User: A binder for the phage gp6-like head-tail connector protein from Olivibacter sp. LS-1 faces a mixed surface, where greasy and aromatic side chains sit among charges of both signs. I have an 84-residue helical minibinder to start from. Which mutations should improve it?
Target: MYCNHRTYGMTVKVIEDVSSEPVSLAEVKKYMEVDFDDWDDVLNGLIKTMRSVAEKYCNLSLKPKKLSVSWKSIGDQPELPYGPVDEDSVTPTGTITANTEYTYDTGYELEEVPEEAKTAIKEMVHQAFDNRGDKTYDPNDIPPVAKMYLDRISRNLWL
Starting design: DKKERARRIYSYLKEVLKSLEKHPDYLEKLSEEVRSFIYELLNLIEKGDNGDEEAIDEFISLMKENPDKTEAFFDVYYVILYNQ

Here is the predicted structure of the unmutated complex.
Amino acid sequence: MYCNHRTYGMTVKVIEDVSSEPVSLAEVKKYMEVDFDDWDDVLNGLIKTMRSVAEKYCNLSLKPKKLSVSWKSIGDQPELPYGPVDEDSVTPTGTITANTEYTYDTGYELEEVPEEAKTAIKEMVHQAFDNRGDKTYDPNDIPPVAKMYLDRISRNLWL
Amino acid sequence: DKKERARRIYSYLKEVLKSLEKHPDYLEKLSEEVRSFIYELLNLIEKGDNGDEEAIDEFISLMKENPDKTEAFFDVYYVILYNQ
Repeated sequence: MYCNHRTYGMTVKVIEDVSSEPVSLAEVKKYMEVDFDDWDDVLNGLIKTMRSVAEKYCNLSLKPKKLSVSWKSIGDQPELPYGPVDEDSVTPTGTITANTEYTYDTGYELEEVPEEAKTAIKEMVHQAFDNRGDKTYDPNDIPPVAKMYLDRISRNLWL
Repeated sequence: DKKERARRIYSYLKEVLKSLEKHPDYLEKLSEEVRSFIYELLNLIEKGDNGDEEAIDEFISLMKENPDKTEAFFDVYYVILYNQ
């Protein structure tokens, strides 16, 4: 840690979101070249999961959401996570303080989600569906092709 | 092959469920119905790890027969990802 305290202890809650996903089941099936129907619920779950993995990697919301965030300790002023943030929606306003819950609207509209994100999600679902049971739960085990696409749109900055 | 595909899915979901087991606070937030479903799946994983291959088939059948609970299972994983 630098001479100043770092901001830490972040907790994020989803207050509201939309039920629709940026990538449809049909799009995933076409990408994977499959036509069976007996895994639809699992594939829908994987779509949601891989969108969430991509969101964490990019620090973005890949569908419209209302989030709340708080921190246990504030050093440097943090950015609100999982952008793009609607800055006019942030409540309360002003300087971010510890143990205060900030609520905000964020995320791309579904029709505006970058194609890189959608392709990465499809690739991640494909890899998870075909995995032979290695330890692939690790959020950092994103396929290289998917990482390439996600790096182009990521909000994450080097530290 | 349909059976090979089912075993690939089982292997992935097994690792997700084992991760959920390490986070009992998230499990407490679930409805009793979804939590019971998750514990039933974990029990089948233990049987499968001890060599009961029929438990793997039962795991897959349980997931397919309970689409709403399967969706809720992935909701817990989402919460874990947001807060890691």

Reply: The chemical problem is to bury the target's nonpolar groups, such as W39, L46, M50 and P139, without stranding charges such as D38, D41, K48 and D130. All the poses and rankings discussed here come from a structure prediction model; none is measured, and real binding may differ. The starting design has no confidently predicted pose, so its own contacts can't be described. It is the first working design.

User: Take A6E+L81Y, with position 6 on the binder's helix 1 and position 81 on helix 5. How does that design do?

Reply: It ranks about level with the start, so the working design stays as it is. In the new pose, the binder's Y81 lies against the target's S52, V53, K56 and P139, while E6 only grazes W39. A tyrosine can suit such a mixed patch, being both aromatic and polar, but the contacts don't explain why it brings no expected gain.

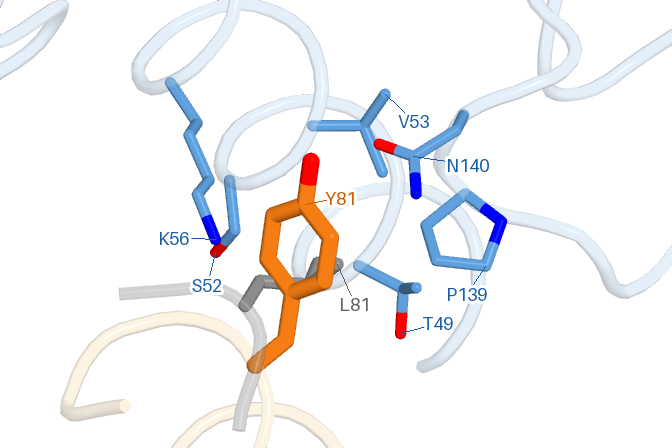
Close-up of L81Y, with the old side chain in gray, the new one in orange and the target's T49, S52, V53, K56, P139 and N140 in blue. Here and below, any dashes link polar atoms that lie close in one sampled model; some don't hold up in repeat predictions, and the text doesn't count them.

User: What about F74V+Y77I, which replaces two aromatics on helix 5 with smaller aliphatic side chains?

Reply: That design ranks lower, and the working design is kept. Neither version is placed confidently on the target, so no contact accounts for the drop. One possible reason is the loss of aromatic bulk, but the two mutations can't be separated.

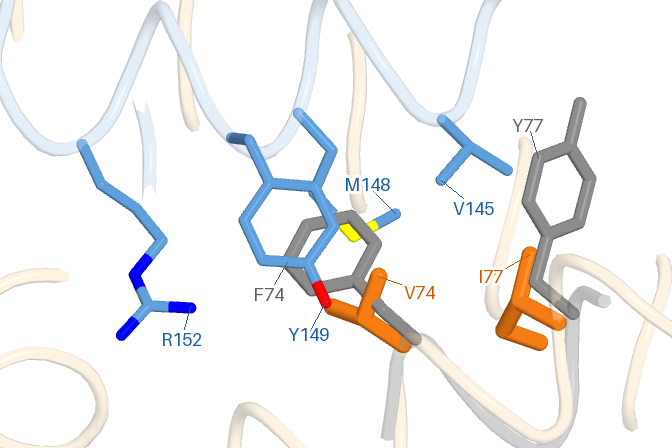
Close-up of F74V+Y77I, with the old binder laid onto the new pose near the target's V145, M148, Y149 and R152.

User: And V16R, a charge in place of a greasy side chain on helix 1?

Reply: V16R ranks lower too, leaving the working design unchanged. Again there is no reliable pose before or after. Arginine is larger than valine and charged, which may suit this position less well, but the model shows no contact to confirm it.

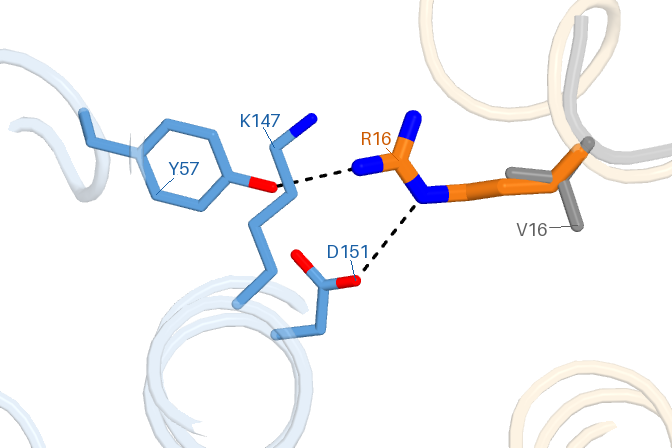
Close-up of V16R, with the old binder laid onto the new pose near the target's Y57, K147 and D151.

User: Then E4T+N83K, which removes a negative charge from helix 1 and adds a positive one near the end of helix 5?

Reply: The pair ranks lower, so it isn't carried forward. With neither residue confidently placed in either design, the cause stays open, as does the share of each mutation.

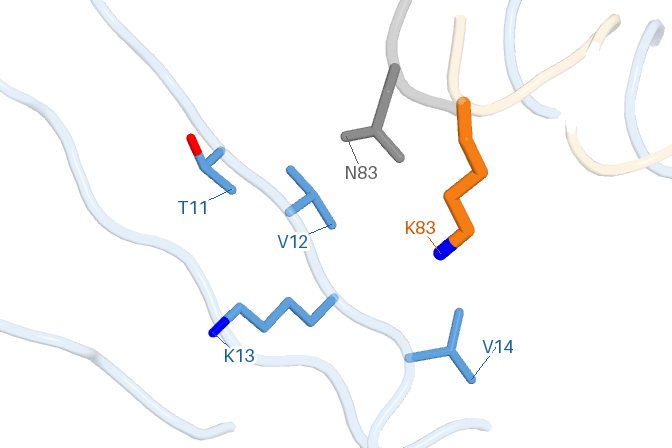
Close-up of N83K beside the target's T11, V12, K13 and V14.

User: How about I60L+Y78I? One is a change of shape on helix 4, the other swaps an aromatic for an aliphatic on helix 5.

Reply: This one ranks far higher and becomes the working design. Where there was no dependable pose, the binder's L60 now rests on the target's W39, and I78 sits against K48, T49 and S52. Isoleucine probably fits the space beside that helix better than the larger tyrosine, though the pair was changed together and the credit is shared.

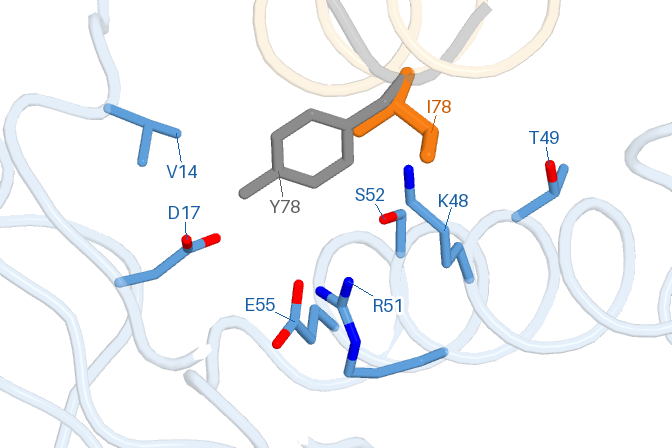
Close-up of Y78I beside the target's V14, D17, K48, T49, R51, S52 and E55.

User: With a pose to work from, what does N83I+Q84W do at the binder's C-terminal end?

Reply: It ranks far lower, and the working design stands. Before, the N83 side chain hydrogen-bonds to the backbone of the target's V12, and Q84 uses its own backbone to bond to K56. Afterwards I83 has no steady contact and W84 hardly meets K56. The neighboring binder residue Y82 also loses its hydrogen bond to R51 and its packing on S52 and E55. Isoleucine can't replace the amide's hydrogen bond, which is a likely part of the loss.

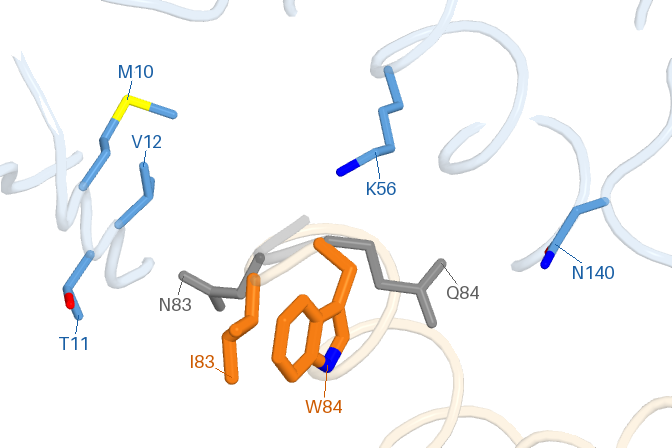
Close-up of N83I+Q84W beside the target's M10, T11, V12, K56 and N140.

User: R8 is on helix 1. What if R8L takes away its charge?

Reply: R8L makes little difference to the ranking, so the working design remains. R8 packs on the target's D130, N131 and R132 and forms a salt bridge with D130. L8 keeps the packing and gives up the salt bridge. The retained contact may offset the lost charge pairing.

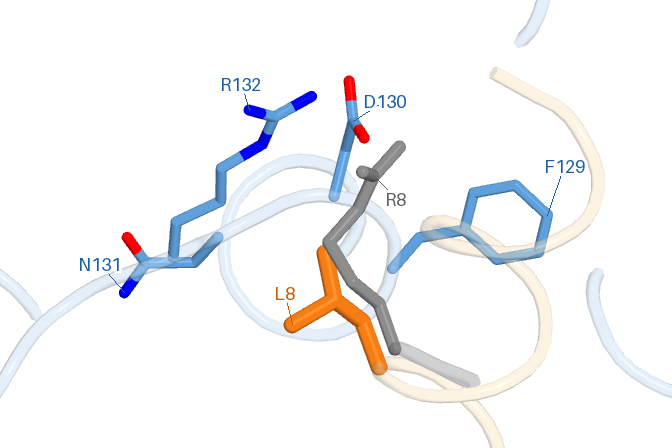
Close-up of R8L beside the target's F129, D130, N131 and R132.

User: And F74M, one flexible nonpolar side chain for a flat aromatic one?

Reply: F74M ranks far lower, and F74 stays. The phenylalanine packs on the target's V42 and G45, whereas M74 reaches only G45. Contacts by Y12, E15 and V16 on the binder's helix 1 also disappear. Methionine is greasy but lacks the ring, so aromatic shape probably matters here.

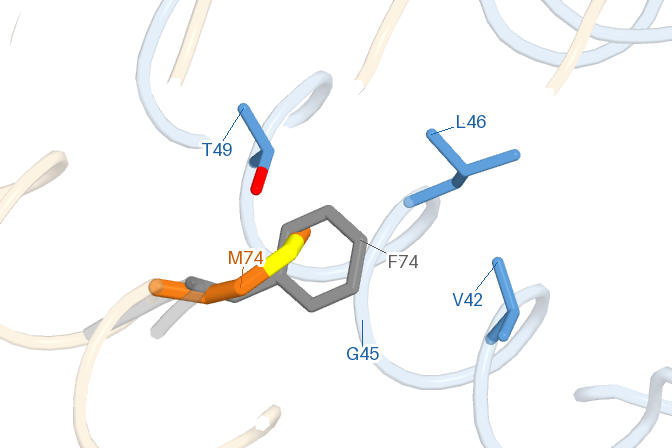
Close-up of F74M beside the target's V42, G45, L46 and T49.

User: Now K64E+E71R, which reverses the charge at two positions. Does it help?

Reply: No, it ranks lower and is set aside. K64 packs on the target's D38 and W39 and pairs with D38. E64 still touches W39 and bonds to the backbone of D40, but it brings a negative charge close to D41. At the other site, E71 has a salt bridge with the target's K48, which R71 merely brushes. Both swaps put like charges near each other, a plausible reason, though their shares are unknown.

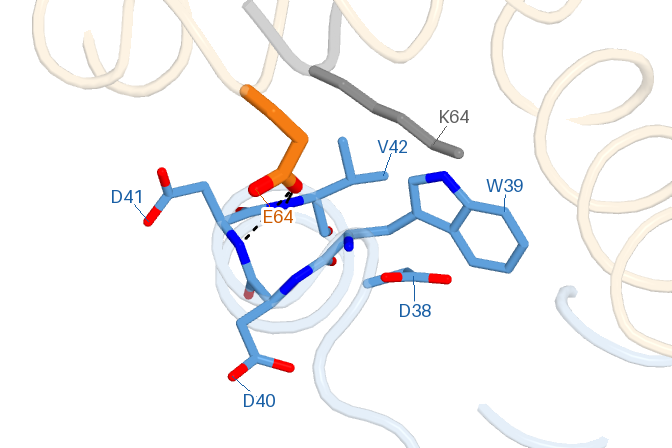
Close-up of K64E beside the target's D38, W39, D40, D41 and V42.

User: What of I9L+E71N, a reshaped greasy residue on helix 1 and a neutral amide on helix 5?

Reply: The design ranks higher and becomes the working design. L9 keeps the contacts I9 has with the target's W39 and F129, and N71 trades the salt bridge with K48 for a hydrogen bond. Elsewhere, the binder's K2 gains a salt bridge with D38, and R5 a hydrogen bond to the backbone of M32. Those extra polar contacts may help, but neither mutation can be credited alone.

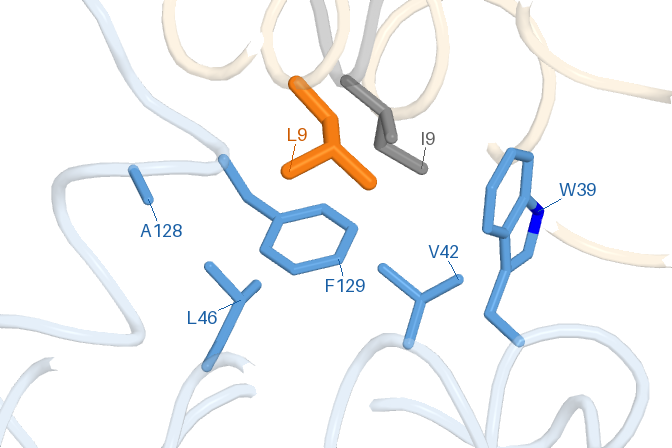
Close-up of I9L beside the target's W39, V42, L46, A128 and F129.

User: Try Y12I+F74R, which removes an aromatic from helix 1 and another from helix 5.

Reply: It ranks far lower, so both aromatics are retained. Y12 packs on the target's L46, M50, A128 and P139, and F74 on G45 and L46. With the pair changed, neither position has a confident pose. Placing arginine's charge against a nonpolar surface is probably costly, but Y12I may contribute as well.

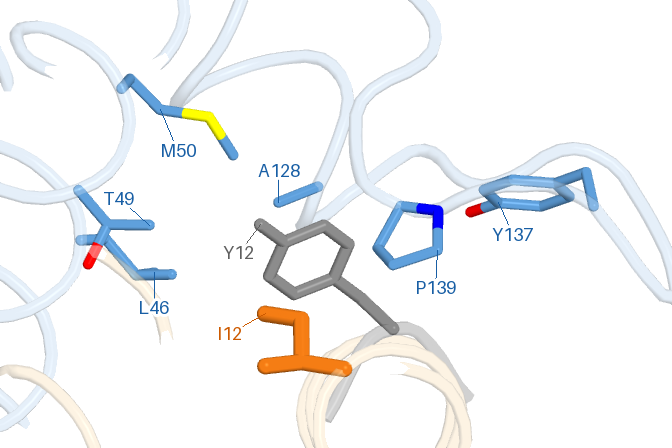
Close-up of Y12I, laid onto the earlier design's pose, beside the target's L46, T49, M50, A128, Y137 and P139.

User: Y82 on helix 5 is another aromatic. What does Y82L do?

Reply: Y82L ranks lower, and the working design is unchanged. The binder's Y82 packs on the target's V12, V14, S52, E55 and the target's own Y82, with hydrogen bonds to R51, S52 and E55. L82 still packs on V12 and the target's Y82, and now K13, but those three bonds are gone. Leucine has no hydroxyl, which fits the loss.

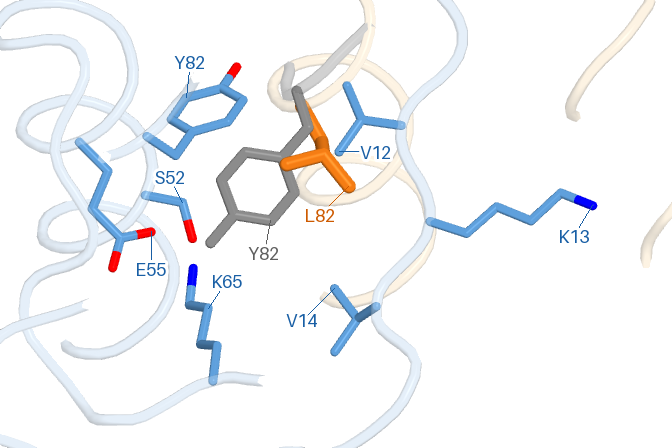
Close-up of Y82L beside the target's V12, K13, V14, S52, E55, K65 and Y82.

User: Does K2R, a swap of one positive side chain for another on helix 1, change anything?

Reply: Hardly; the ranking is about even and K2 is kept. Both side chains pack on the target's F36 and form a salt bridge with D38. Since either supplies the positive charge, the near tie is unsurprising.

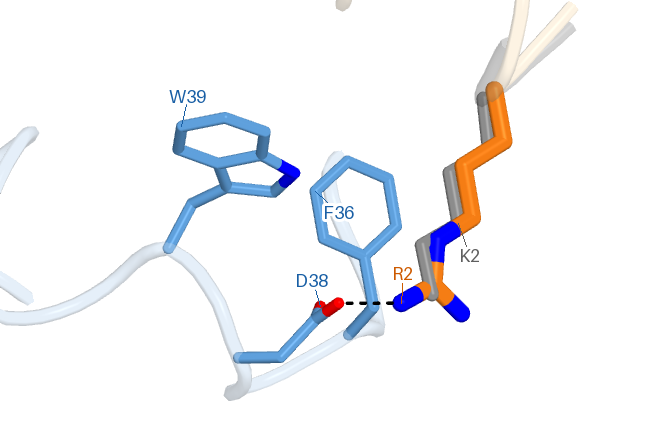
Close-up of K2R beside the target's F36, D38 and W39.

User: And E15R+F74Y, a charge reversal on helix 1 with a hydroxyl added to the ring on helix 5?

Reply: That design ranks far lower and is not carried forward. E15 packs on the target's P139, while R15 just skims Y137, D138 and P139. Y74 keeps G45 but exchanges L46 for K48 and T49. The added hydroxyl may sit poorly where phenylalanine meets a greasy surface, though this pair alone doesn't say which mutation does the harm.

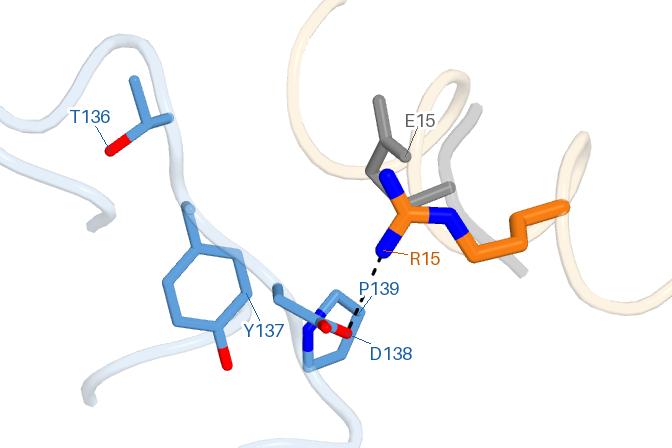
Close-up of E15R, tested with F74Y, beside the target's T136, Y137, D138 and P139.

User: What if E15R is paired with L60I instead?

Reply: E15R+L60I ranks about the same as the working design, which stays in place. R15 packs on the target's Y137 and P139, and I60 keeps the contact L60 has with W39. Unless one mutation masks the other, both are tolerated, which shifts suspicion for the previous loss toward F74Y.

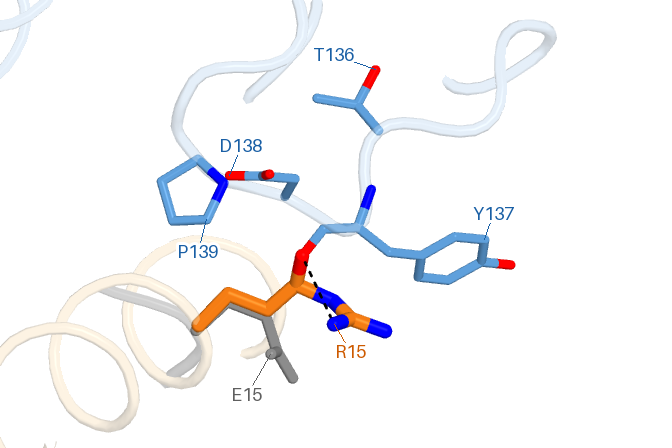
Close-up of E15R, tested with L60I, beside the target's T136, Y137, D138 and P139.

User: How does A6E do by itself on this background?

Reply: It ranks higher and gives a new working design. A6 already packs on the target's W39; E6 keeps that and adds a hydrogen bond to it. The glutamate also sits near D38, a like charge that should be unfavorable, so the new bond presumably outweighs it.

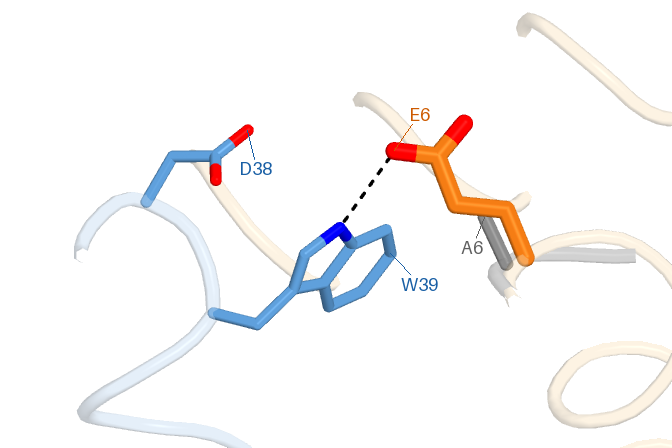
Close-up of A6E beside the target's D38 and W39.

User: Back at the C-terminal end, what about N83H+Q84D?

Reply: This design ranks lower, so N83 and Q84 remain. H83 loses the side-chain bond to the backbone of the target's V12 and barely meets T11. D84 keeps the backbone bond to K56, which doesn't depend on its side chain. The missing contact at 83 is the likelier reason, but the mutations come as a pair.

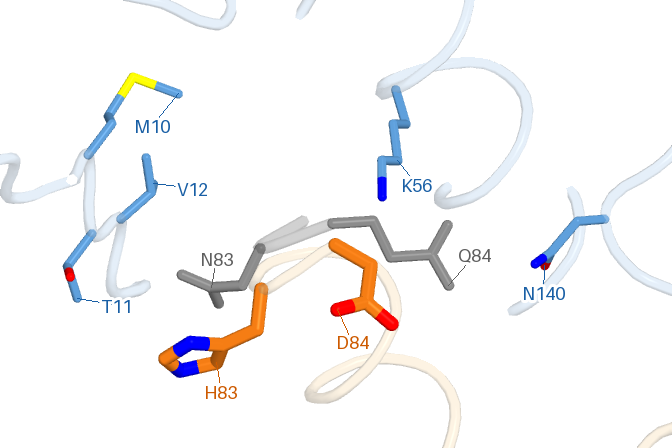
Close-up of N83H+Q84D beside the target's M10, T11, V12, K56 and N140.

User: And K64L+F74Y, trading a charge for a greasy side chain on helix 4 and adding a hydroxyl on helix 5?

Reply: It ranks far lower, and the working design holds. L64 packs on the target's W39 and V42 but gives up the salt bridge with D38. Y74 keeps G45, gains T49 and loses V42 and L46. Lost charge pairing and a polar group in a greasy spot could both contribute.

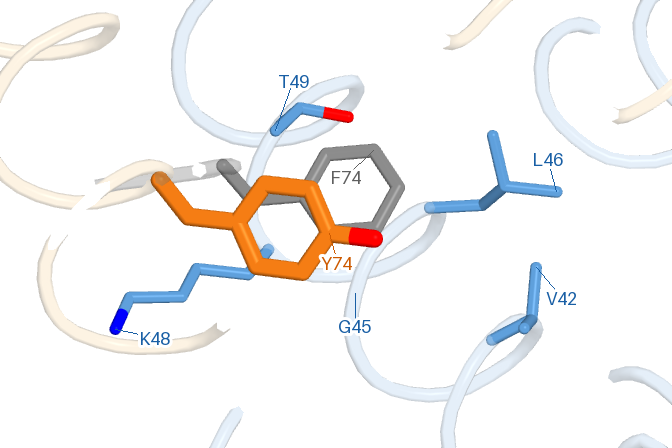
Close-up of F74Y beside the target's V42, G45, L46, K48 and T49.

User: Which design is best overall, then?

Reply: The working design that A6E produced. It carries I60L+Y78I, I9L+E71N and A6E, ranks far higher than the start, and has a confidently predicted interface.
Final design: DKKERERRLYSYLKEVLKSLEKHPDYLEKLSEEVRSFIYELLNLIEKGDNGDEEAIDEFLSLMKENPDKTNAFFDVYIVILYNQ

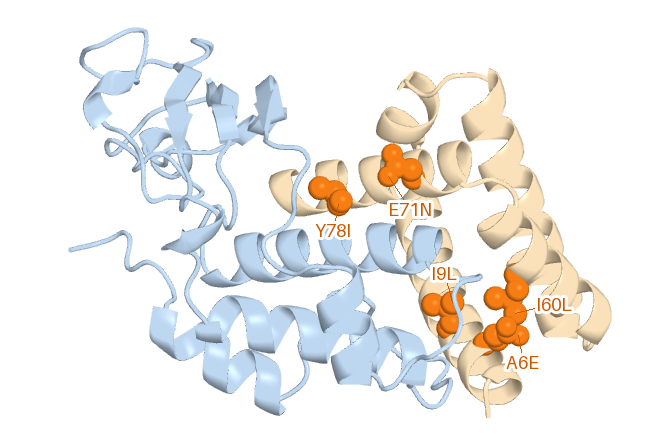
The whole final complex, with the target in pale blue, the binder in pale orange and the side chains that differ from the start as orange spheres.

User: So what does this target want from a binder?

Reply: The predictions favor an aromatic, fully nonpolar side chain at 74, against the target's V42, G45 and L46. Methionine alone ranks far lower there, and tyrosine does so in two different pairs. They also favor tyrosine at 82, for its ring and its hydrogen bonds, and probably at 12, against L46, M50, A128 and P139.

Around W39, leucine suits 9 and 60, though isoleucine seems tolerated at 60, and glutamate at 6 adds a hydrogen bond. Isoleucine at 78 arrives with the largest gain, shared with I60L. Near D38, a positive charge suits 2, as lysine or arginine, and probably 64. Asparagine at 71 bonds to K48, and at 83 it reaches the backbone of V12; every replacement tried at 83 ranks lower, always in a pair.

Positions 8 and 15 look more forgiving. What to avoid is polar or charged groups at 74, negative charge at 64 near D41, positive charge at 71 near K48, and side chains at 83 that can't keep the bond to V12.